# Reading the interface between a minibinder and a TfoX/Sxy protein

The target is a TfoX/Sxy family protein from Actinomycetes, possibly a single domain of it. Its site spans strands and loops, mixing methionines and aromatic rings with charged side chains. The binder is a helical miniprotein of 63 residues.

Target sequence: MGDDTADRIRAMLPVPWREKAMFGGLSFMVDDKMLLNVRRGGDLLVRVDPERSEKLVAEHGVAVAEMGAGRSMGPSWLTVPAEQFAGDEQLRVWLDEALAFNRQAVAHPRRRR

Starting binder: SDEDEQLIDAAFRTVERVKRGGLPRDDDTLEDVFEAEVPEGVEVDDDIIHVFILLINYYLNNQ

In silico complex, binder last:
Amino acid sequence: MGDDTADRIRAMLPVPWREKAMFGGLSFMVDDKMLLNVRRGGDLLVRVDPERSEKLVAEHGVAVAEMGAGRSMGPSWLTVPAEQFAGDEQLRVWLDEALAFNRQAVAHPRRRR
Amino acid sequence: SDEDEQLIDAAFRTVERVKRGGLPRDDDTLEDVFEAEVPEGVEVDDDIIHVFILLINYYLNNQ
């Protein structure tokens, strides 16, 4: 389930990436920034432009992700259920949203020596 | 998982600590405070730290 979704993403990403086990799932890292996470249950955690968050939630019926005890992760983090990327054109929508924000997001320049 | 919950707890302890009195030392960063709040035996790396710093900043700026 998660492996099939990850394979679809690998086939569709138009840029270099790294993969990292994170949050019990698989994160795709682009330019050392998290693009999205493929969750063990088959949903995606997608990082998006916070200015687009309300529109995406309303348009697609998705939700802002939560972490422990129902705490919001903020408008940049959407949980996208599998039915919202069942087709490849749907998955491309979410990849494009994530890539668009990734290009403008600031990497966390952290040096520990 | 238990490690995920420990990291989430550390993130919120960081938020509360900074809200109460700012950074504890002049040269400390949010990353330094967060790492100090992570329990011994829970490993973190730069990728994990960066994600949690995004969340910490969100709560400091919006709550």

Everything said here about structures and binding comes from computational prediction, not measurement. Each variant mutates the reference, meaning the best binder so far, and is judged against it.

## Aromatic residues facing the target's loop

Does p.Phe12Met + p.Ile53Val cost us any binding?

Result: Yes, predicted binding falls sharply. In the reference, Phe12 on binder helix 1 rests against target Met67 and Arg71, while Ile53 on helix 3 grazes target His108. The variant has no reliable pose, and neither mutation can be blamed alone.

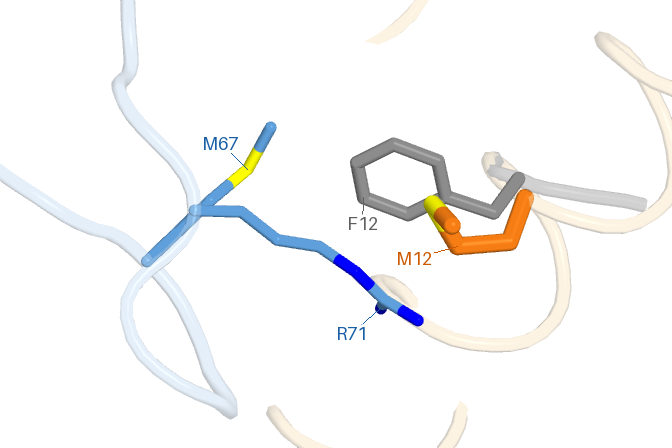
The p.Phe12Met mutation laid onto the reference pose near target Met67 and Arg71, with the old side chain gray, the new one orange and target residues blue. Dashes in these pictures mark polar contacts in a single prediction; the text goes by what most predictions agree on, which may be fewer bonds.

Does p.Tyr58Leu favour binding or disfavour it?

Result: It strongly disfavours predicted binding. Tyr58, on binder helix 3, lies along target Met73, Gly74 and Pro75. Leucine yields no dependable pose, suggesting that this loop needs a broad, flat partner.

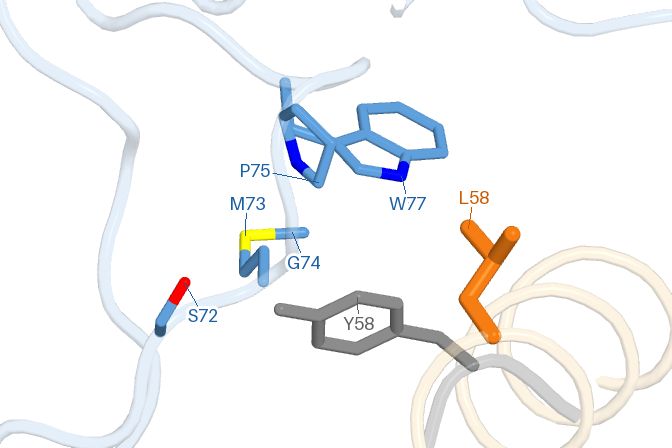
The p.Tyr58Leu mutation laid onto the reference pose near target Met73, Gly74 and Pro75.

## Helices 2 and 3 and the loop between them

Should we prioritize p.Asp47Glu when choosing binders to make?

Result: No, predicted binding falls. On binder helix 3, either acid forms salt bridges with target Arg18 and Lys20 and touches Met29. The longer glutamate also comes close to target Asp32, which probably repels it.

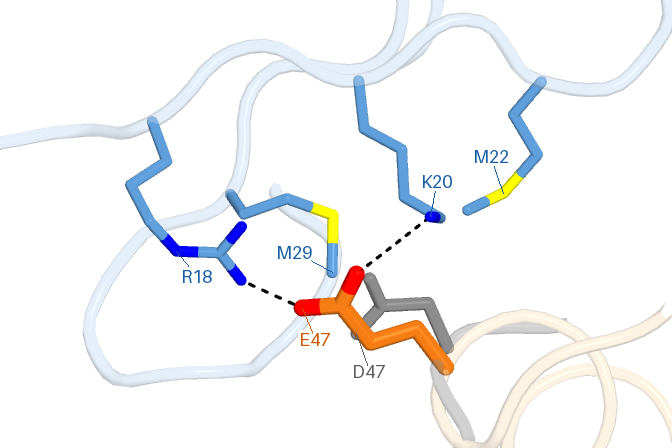
The p.Asp47Glu mutation with target Arg18, Lys20 and Met29.

Does p.Leu54Asp cost us anything?

Result: No, it gains predicted binding and becomes the reference. Leucine on helix 3 only brushes target Arg47, Trp77 and His108. Aspartate makes a salt bridge to that arginine and a hydrogen bond to the histidine, apparently suiting this polar patch. Binder helix 2 also gains contacts with target His108 and Arg111.

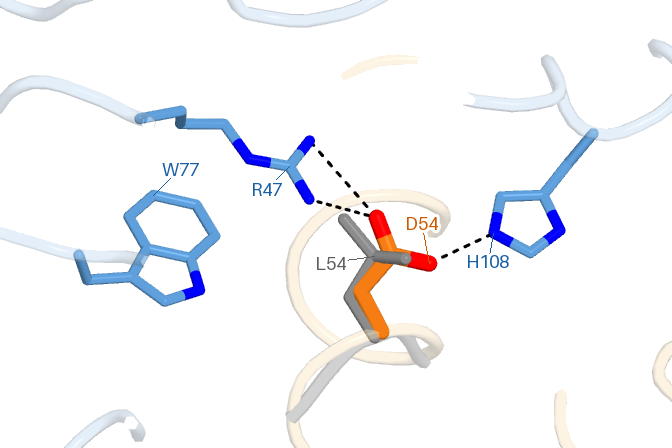
The p.Leu54Asp mutation with target Arg47, Trp77 and His108.

Does p.Asp28Gln + p.Tyr58Trp favour binding or disfavour it?

Result: The pair disfavours modelled binding. On helix 2, glutamine loses Asp28's salt bridge and backbone hydrogen bond to target Arg111. Tryptophan still covers target Gly74 and Pro75 but leaves Met73. Either mutation could be responsible.

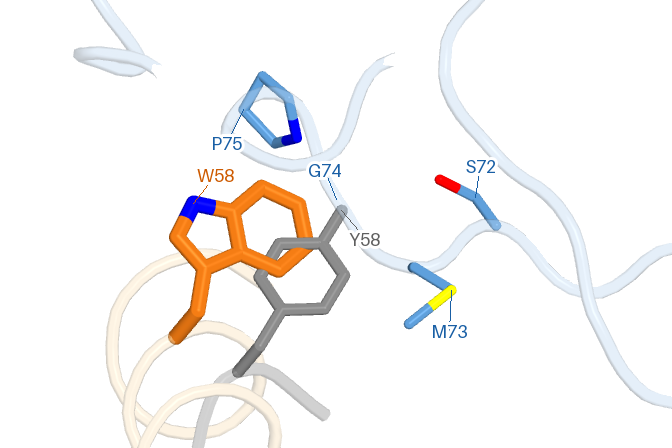
The p.Tyr58Trp mutation beside target Met73, Gly74 and Pro75.

Should p.Glu35Leu be a priority?

Result: No, expected binding drops. Glu35 on binder helix 2 pairs with target Arg113, whereas leucine finds no lasting partner. The missing charge is the likely cause.

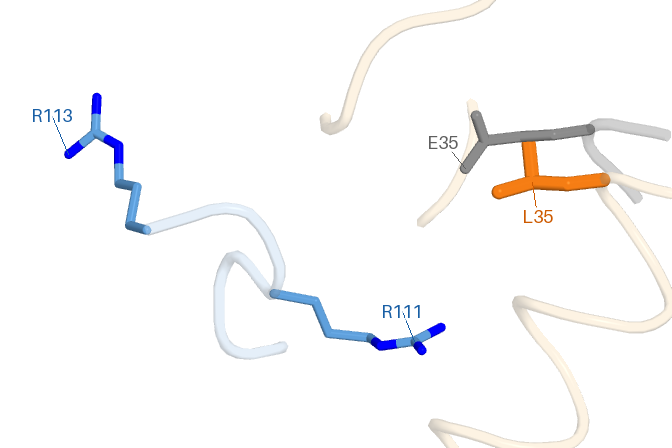
The p.Glu35Leu mutation near target Arg111 and Arg113.

Does p.Asp47Gln carry a cost in binding?

Result: Yes, a large predicted one. In this reference, binder Asp47 forms salt bridges with target Arg18, Lys20 and Arg110. Neutral glutamine still sits against target Lys20 and Met29 but makes none of those bridges, which points to charge as the key property.

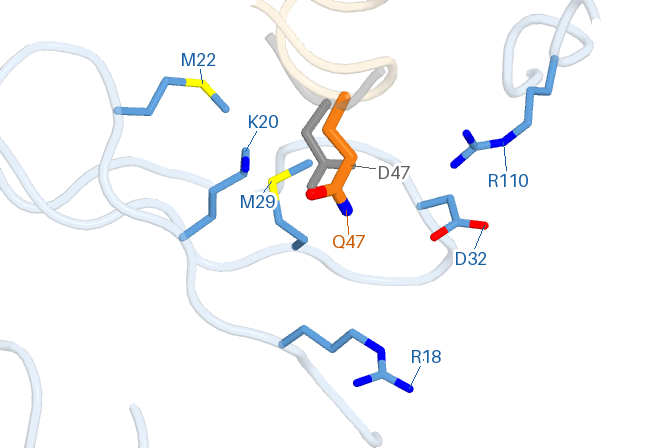
The p.Asp47Gln mutation among target Arg18, Lys20, Met29 and Arg110.

Is p.Ile48Trp favourable or unfavourable for binding?

Result: Very unfavourable, by prediction. Both side chains reach target Met22 from helix 3, but the variant loses hydrogen bonds to target Pro109 and Arg111. The bulky ring may disturb how the helix sits.

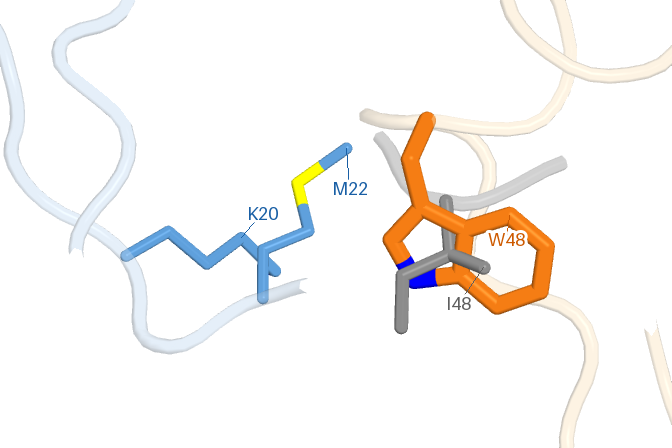
The p.Ile48Trp mutation beside target Lys20 and Met22.

Should we prioritize p.Asp45Ser?

Result: No, computed binding falls steeply. Asp45, in the binder loop before helix 3, makes a salt bridge with target Lys20. Short, uncharged serine scarcely reaches that lysine, so a charge seems to matter here too.

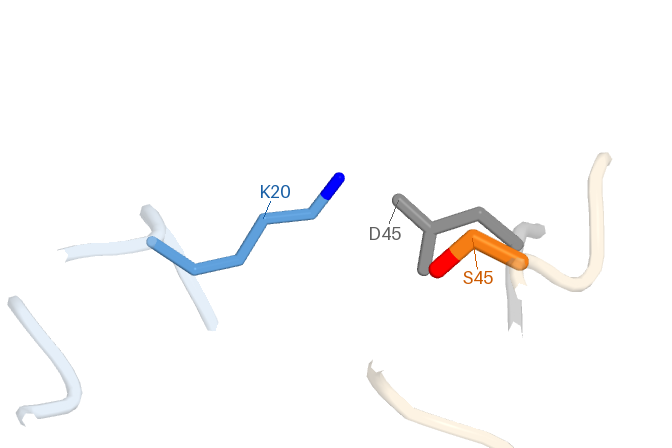
The p.Asp45Ser mutation beside target Lys20.

Does p.Asp47Phe cost us any binding?

Result: Yes, the predicted loss is severe. Phenylalanine cannot supply the salt bridges to target Arg18, Lys20 and Arg110, a plausible reason why no trustworthy pose emerges.

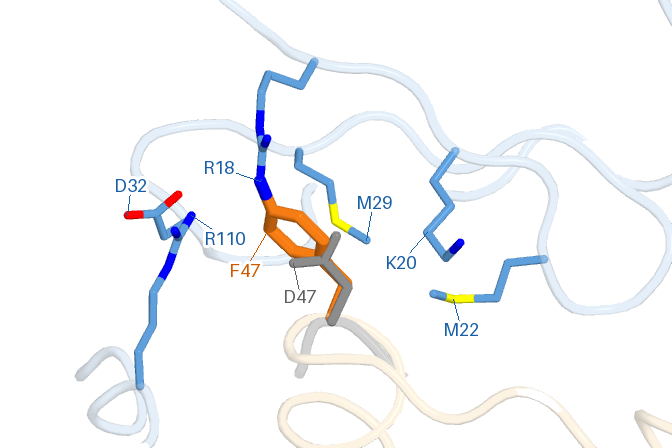
The p.Asp47Phe mutation with target Arg18, Lys20 and Arg110.

Does p.Asp54Glu favour binding or disfavour it?

Result: It disfavours predicted binding. Glutamate keeps the salt bridge to target Arg47 but drops the hydrogen bond to target His108. With the charge unchanged, aspartate's shorter reach seems the better fit.

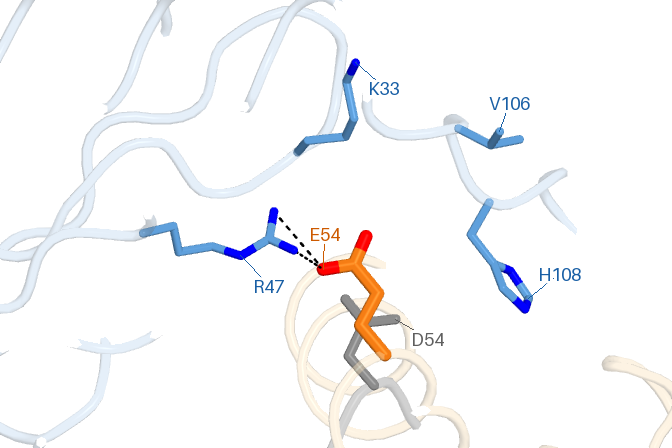
The p.Asp54Glu mutation near target Arg47 and His108.

Does p.Leu55Val deserve priority?

Result: Yes, predicted binding rises, and this variant becomes the reference. Leucine on helix 3 touches target Met67, Met73 and Trp77, while valine keeps only Met73. However, on binder helix 1, Asp4 gains a salt bridge to target Arg39 and contact with target Met67, and binder Glu5 meets target Gly68. The smaller side chain may let that helix settle closer.

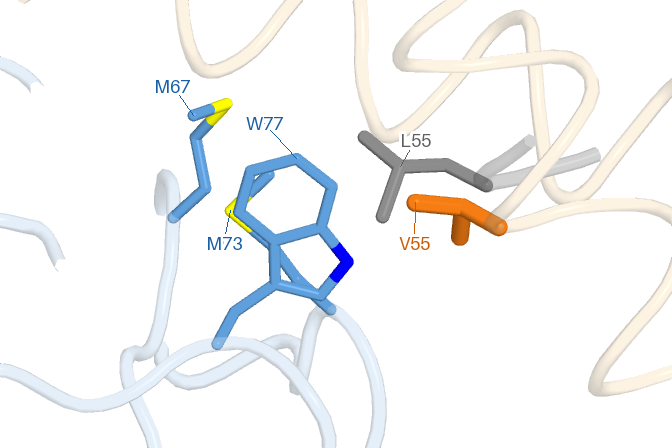
The p.Leu55Val mutation among target Met67, Met73 and Trp77.

Do we give up any binding with p.Glu35Asp + p.Ile53Thr?

Result: Yes, modelled binding declines. The shorter acid switches its salt bridge from target Arg113 to Arg111, and threonine only skims target His108, which isoleucine leans on in this reference. Other salt bridges to both arginines disappear. The two mutations' effects cannot be separated.

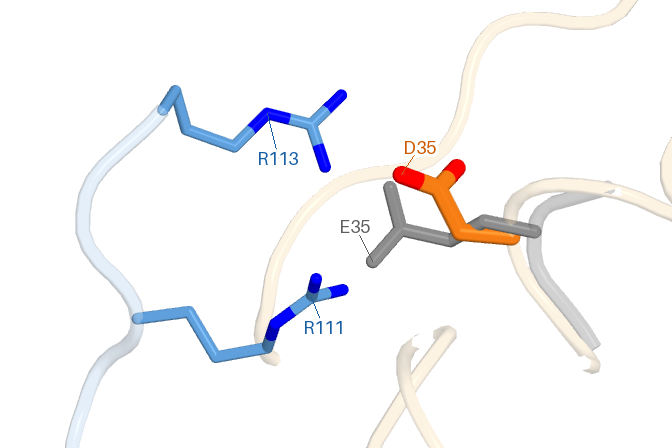
The p.Glu35Asp mutation near target Arg111 and Arg113.

Does p.Glu31Arg favour binding or disfavour it?

Result: Neither, it seems; predicted binding is about level, and the reference stays. This helix 2 mutation gives up salt bridges to target Arg111 and Arg113 and puts a positive charge beside the former. A new hydrogen bond to the backbone of target Pro109 may compensate.

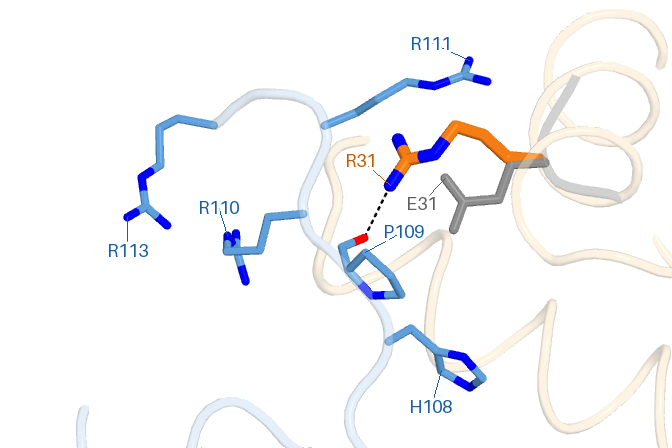
The p.Glu31Arg mutation with target Pro109, Arg111 and Arg113.

Should we prioritize p.Asp47Gly + p.Asp54Ser?

Result: No, expected binding drops heavily. Glycine abandons the salt bridges to target Arg18, Lys20 and Arg110, serine exchanges target Arg47 and His108 for Trp77, and the pose shifts. Removing both acids probably unseats the binder, though each one's share is unknown.

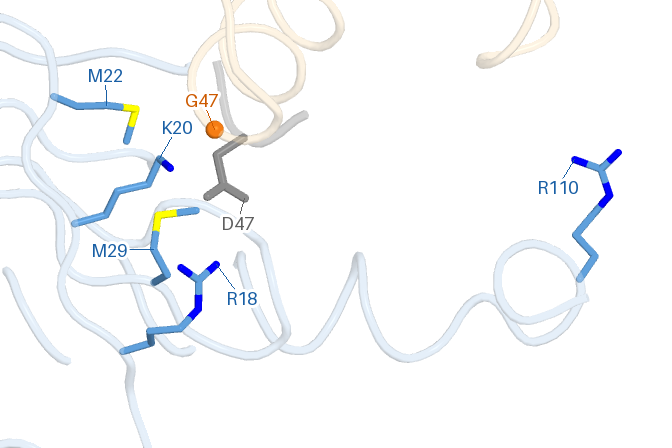
The p.Asp47Gly mutation with target Arg18, Lys20 and Arg110.

Does p.His50Asp + p.Tyr59His cost us anything?

Result: No, predicted binding improves, and both helix 3 mutations join the reference. Binder Asp50 keeps histidine's contact with target His108, adding a hydrogen bond to its backbone and a salt bridge to target Arg47. Binder His59 preserves tyrosine's hydrogen bond to the backbone of target Ser72. The new acid is a tempting explanation, but neither mutation is tested alone.

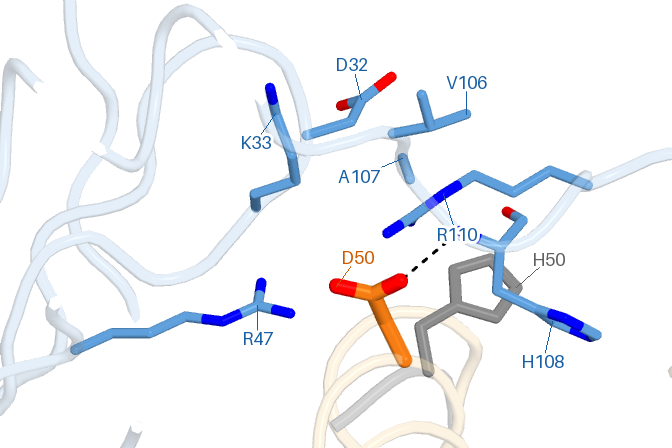
The p.His50Asp mutation near target Arg47 and His108.

## Around target Met67, Arg71 and Met73

Does p.Ile8Val favour binding or disfavour it?

Result: It disfavours computed binding. Isoleucine on helix 1 spans target Met67 and Arg71, but valine reaches only Met67. Binder Asp4 and Glu5 also lose contacts, suggesting that this helix loosens.

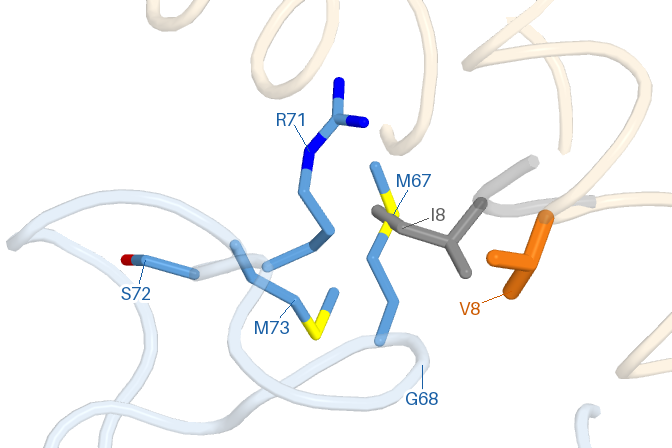
The p.Ile8Val mutation beside target Met67 and Arg71.

Should p.Phe12His be a priority?

Result: No, predicted binding weakens. Both rings lie against target Arg71, so the local contacts do not explain the difference. Farther away, binder Asp4 loses its salt bridge to target Arg39.

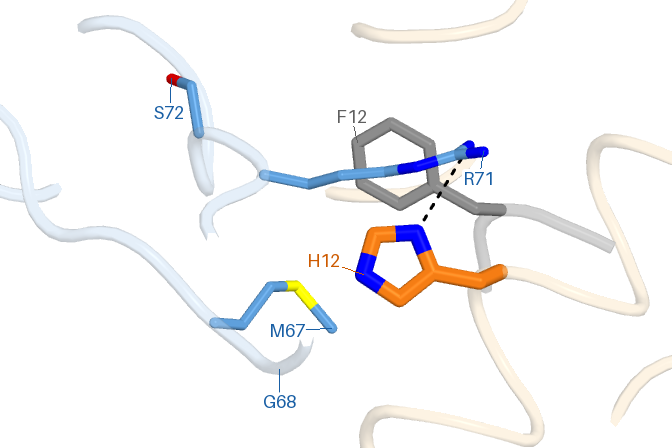
The p.Phe12His mutation beside target Met67 and Arg71.

Does p.Val55Met cost us any binding?

Result: Yes, a great deal in the prediction. Methionine, like valine, touches target Met73, but binder Asp4 and Glu5 lose the contacts they gained with valine. This supports the idea that a compact residue here leaves room for helix 1.

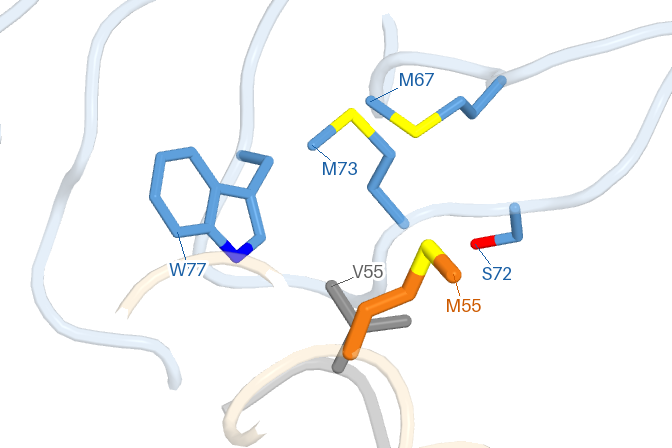
The p.Val55Met mutation among target Met67, Met73 and Trp77.

## The whole interface

The best design carries p.His50Asp + p.Leu54Asp + p.Leu55Val + p.Tyr59His. It is predicted to bind far better than the start, with a confidently modelled interface.

Final binder: SDEDEQLIDAAFRTVERVKRGGLPRDDDTLEDVFEAEVPEGVEVDDDIIDVFIDVINYHLNNQ

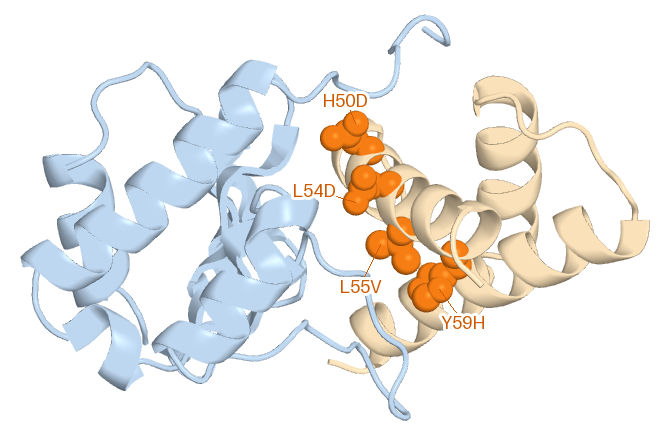
The final complex, with the target pale blue, the binder pale orange and side chains that differ from the start as orange spheres.

The predictions favour short acids facing the target's basic residues: binder Asp45 at target Lys20, binder Asp47 at target Arg18, Lys20 and Arg110, and binder Asp50 and Asp54 at target Arg47. Of these, Asp50 is supported only together with His59.

Alongside the acids, they favour binder Ile8, Phe12, a compact Val55 and Tyr58 against the target loop from Met67 to Pro75, with binder Ile48 on target Met22. Binder Val51 and Phe52 cover target Phe23, though neither is varied.

On the binder, the predictions argue against removing the charge at 35, 45 or 47, lengthening the acids at 47 or 54, shortening Ile8, replacing the rings at 12 or 58, and adding bulk at 48 or 55.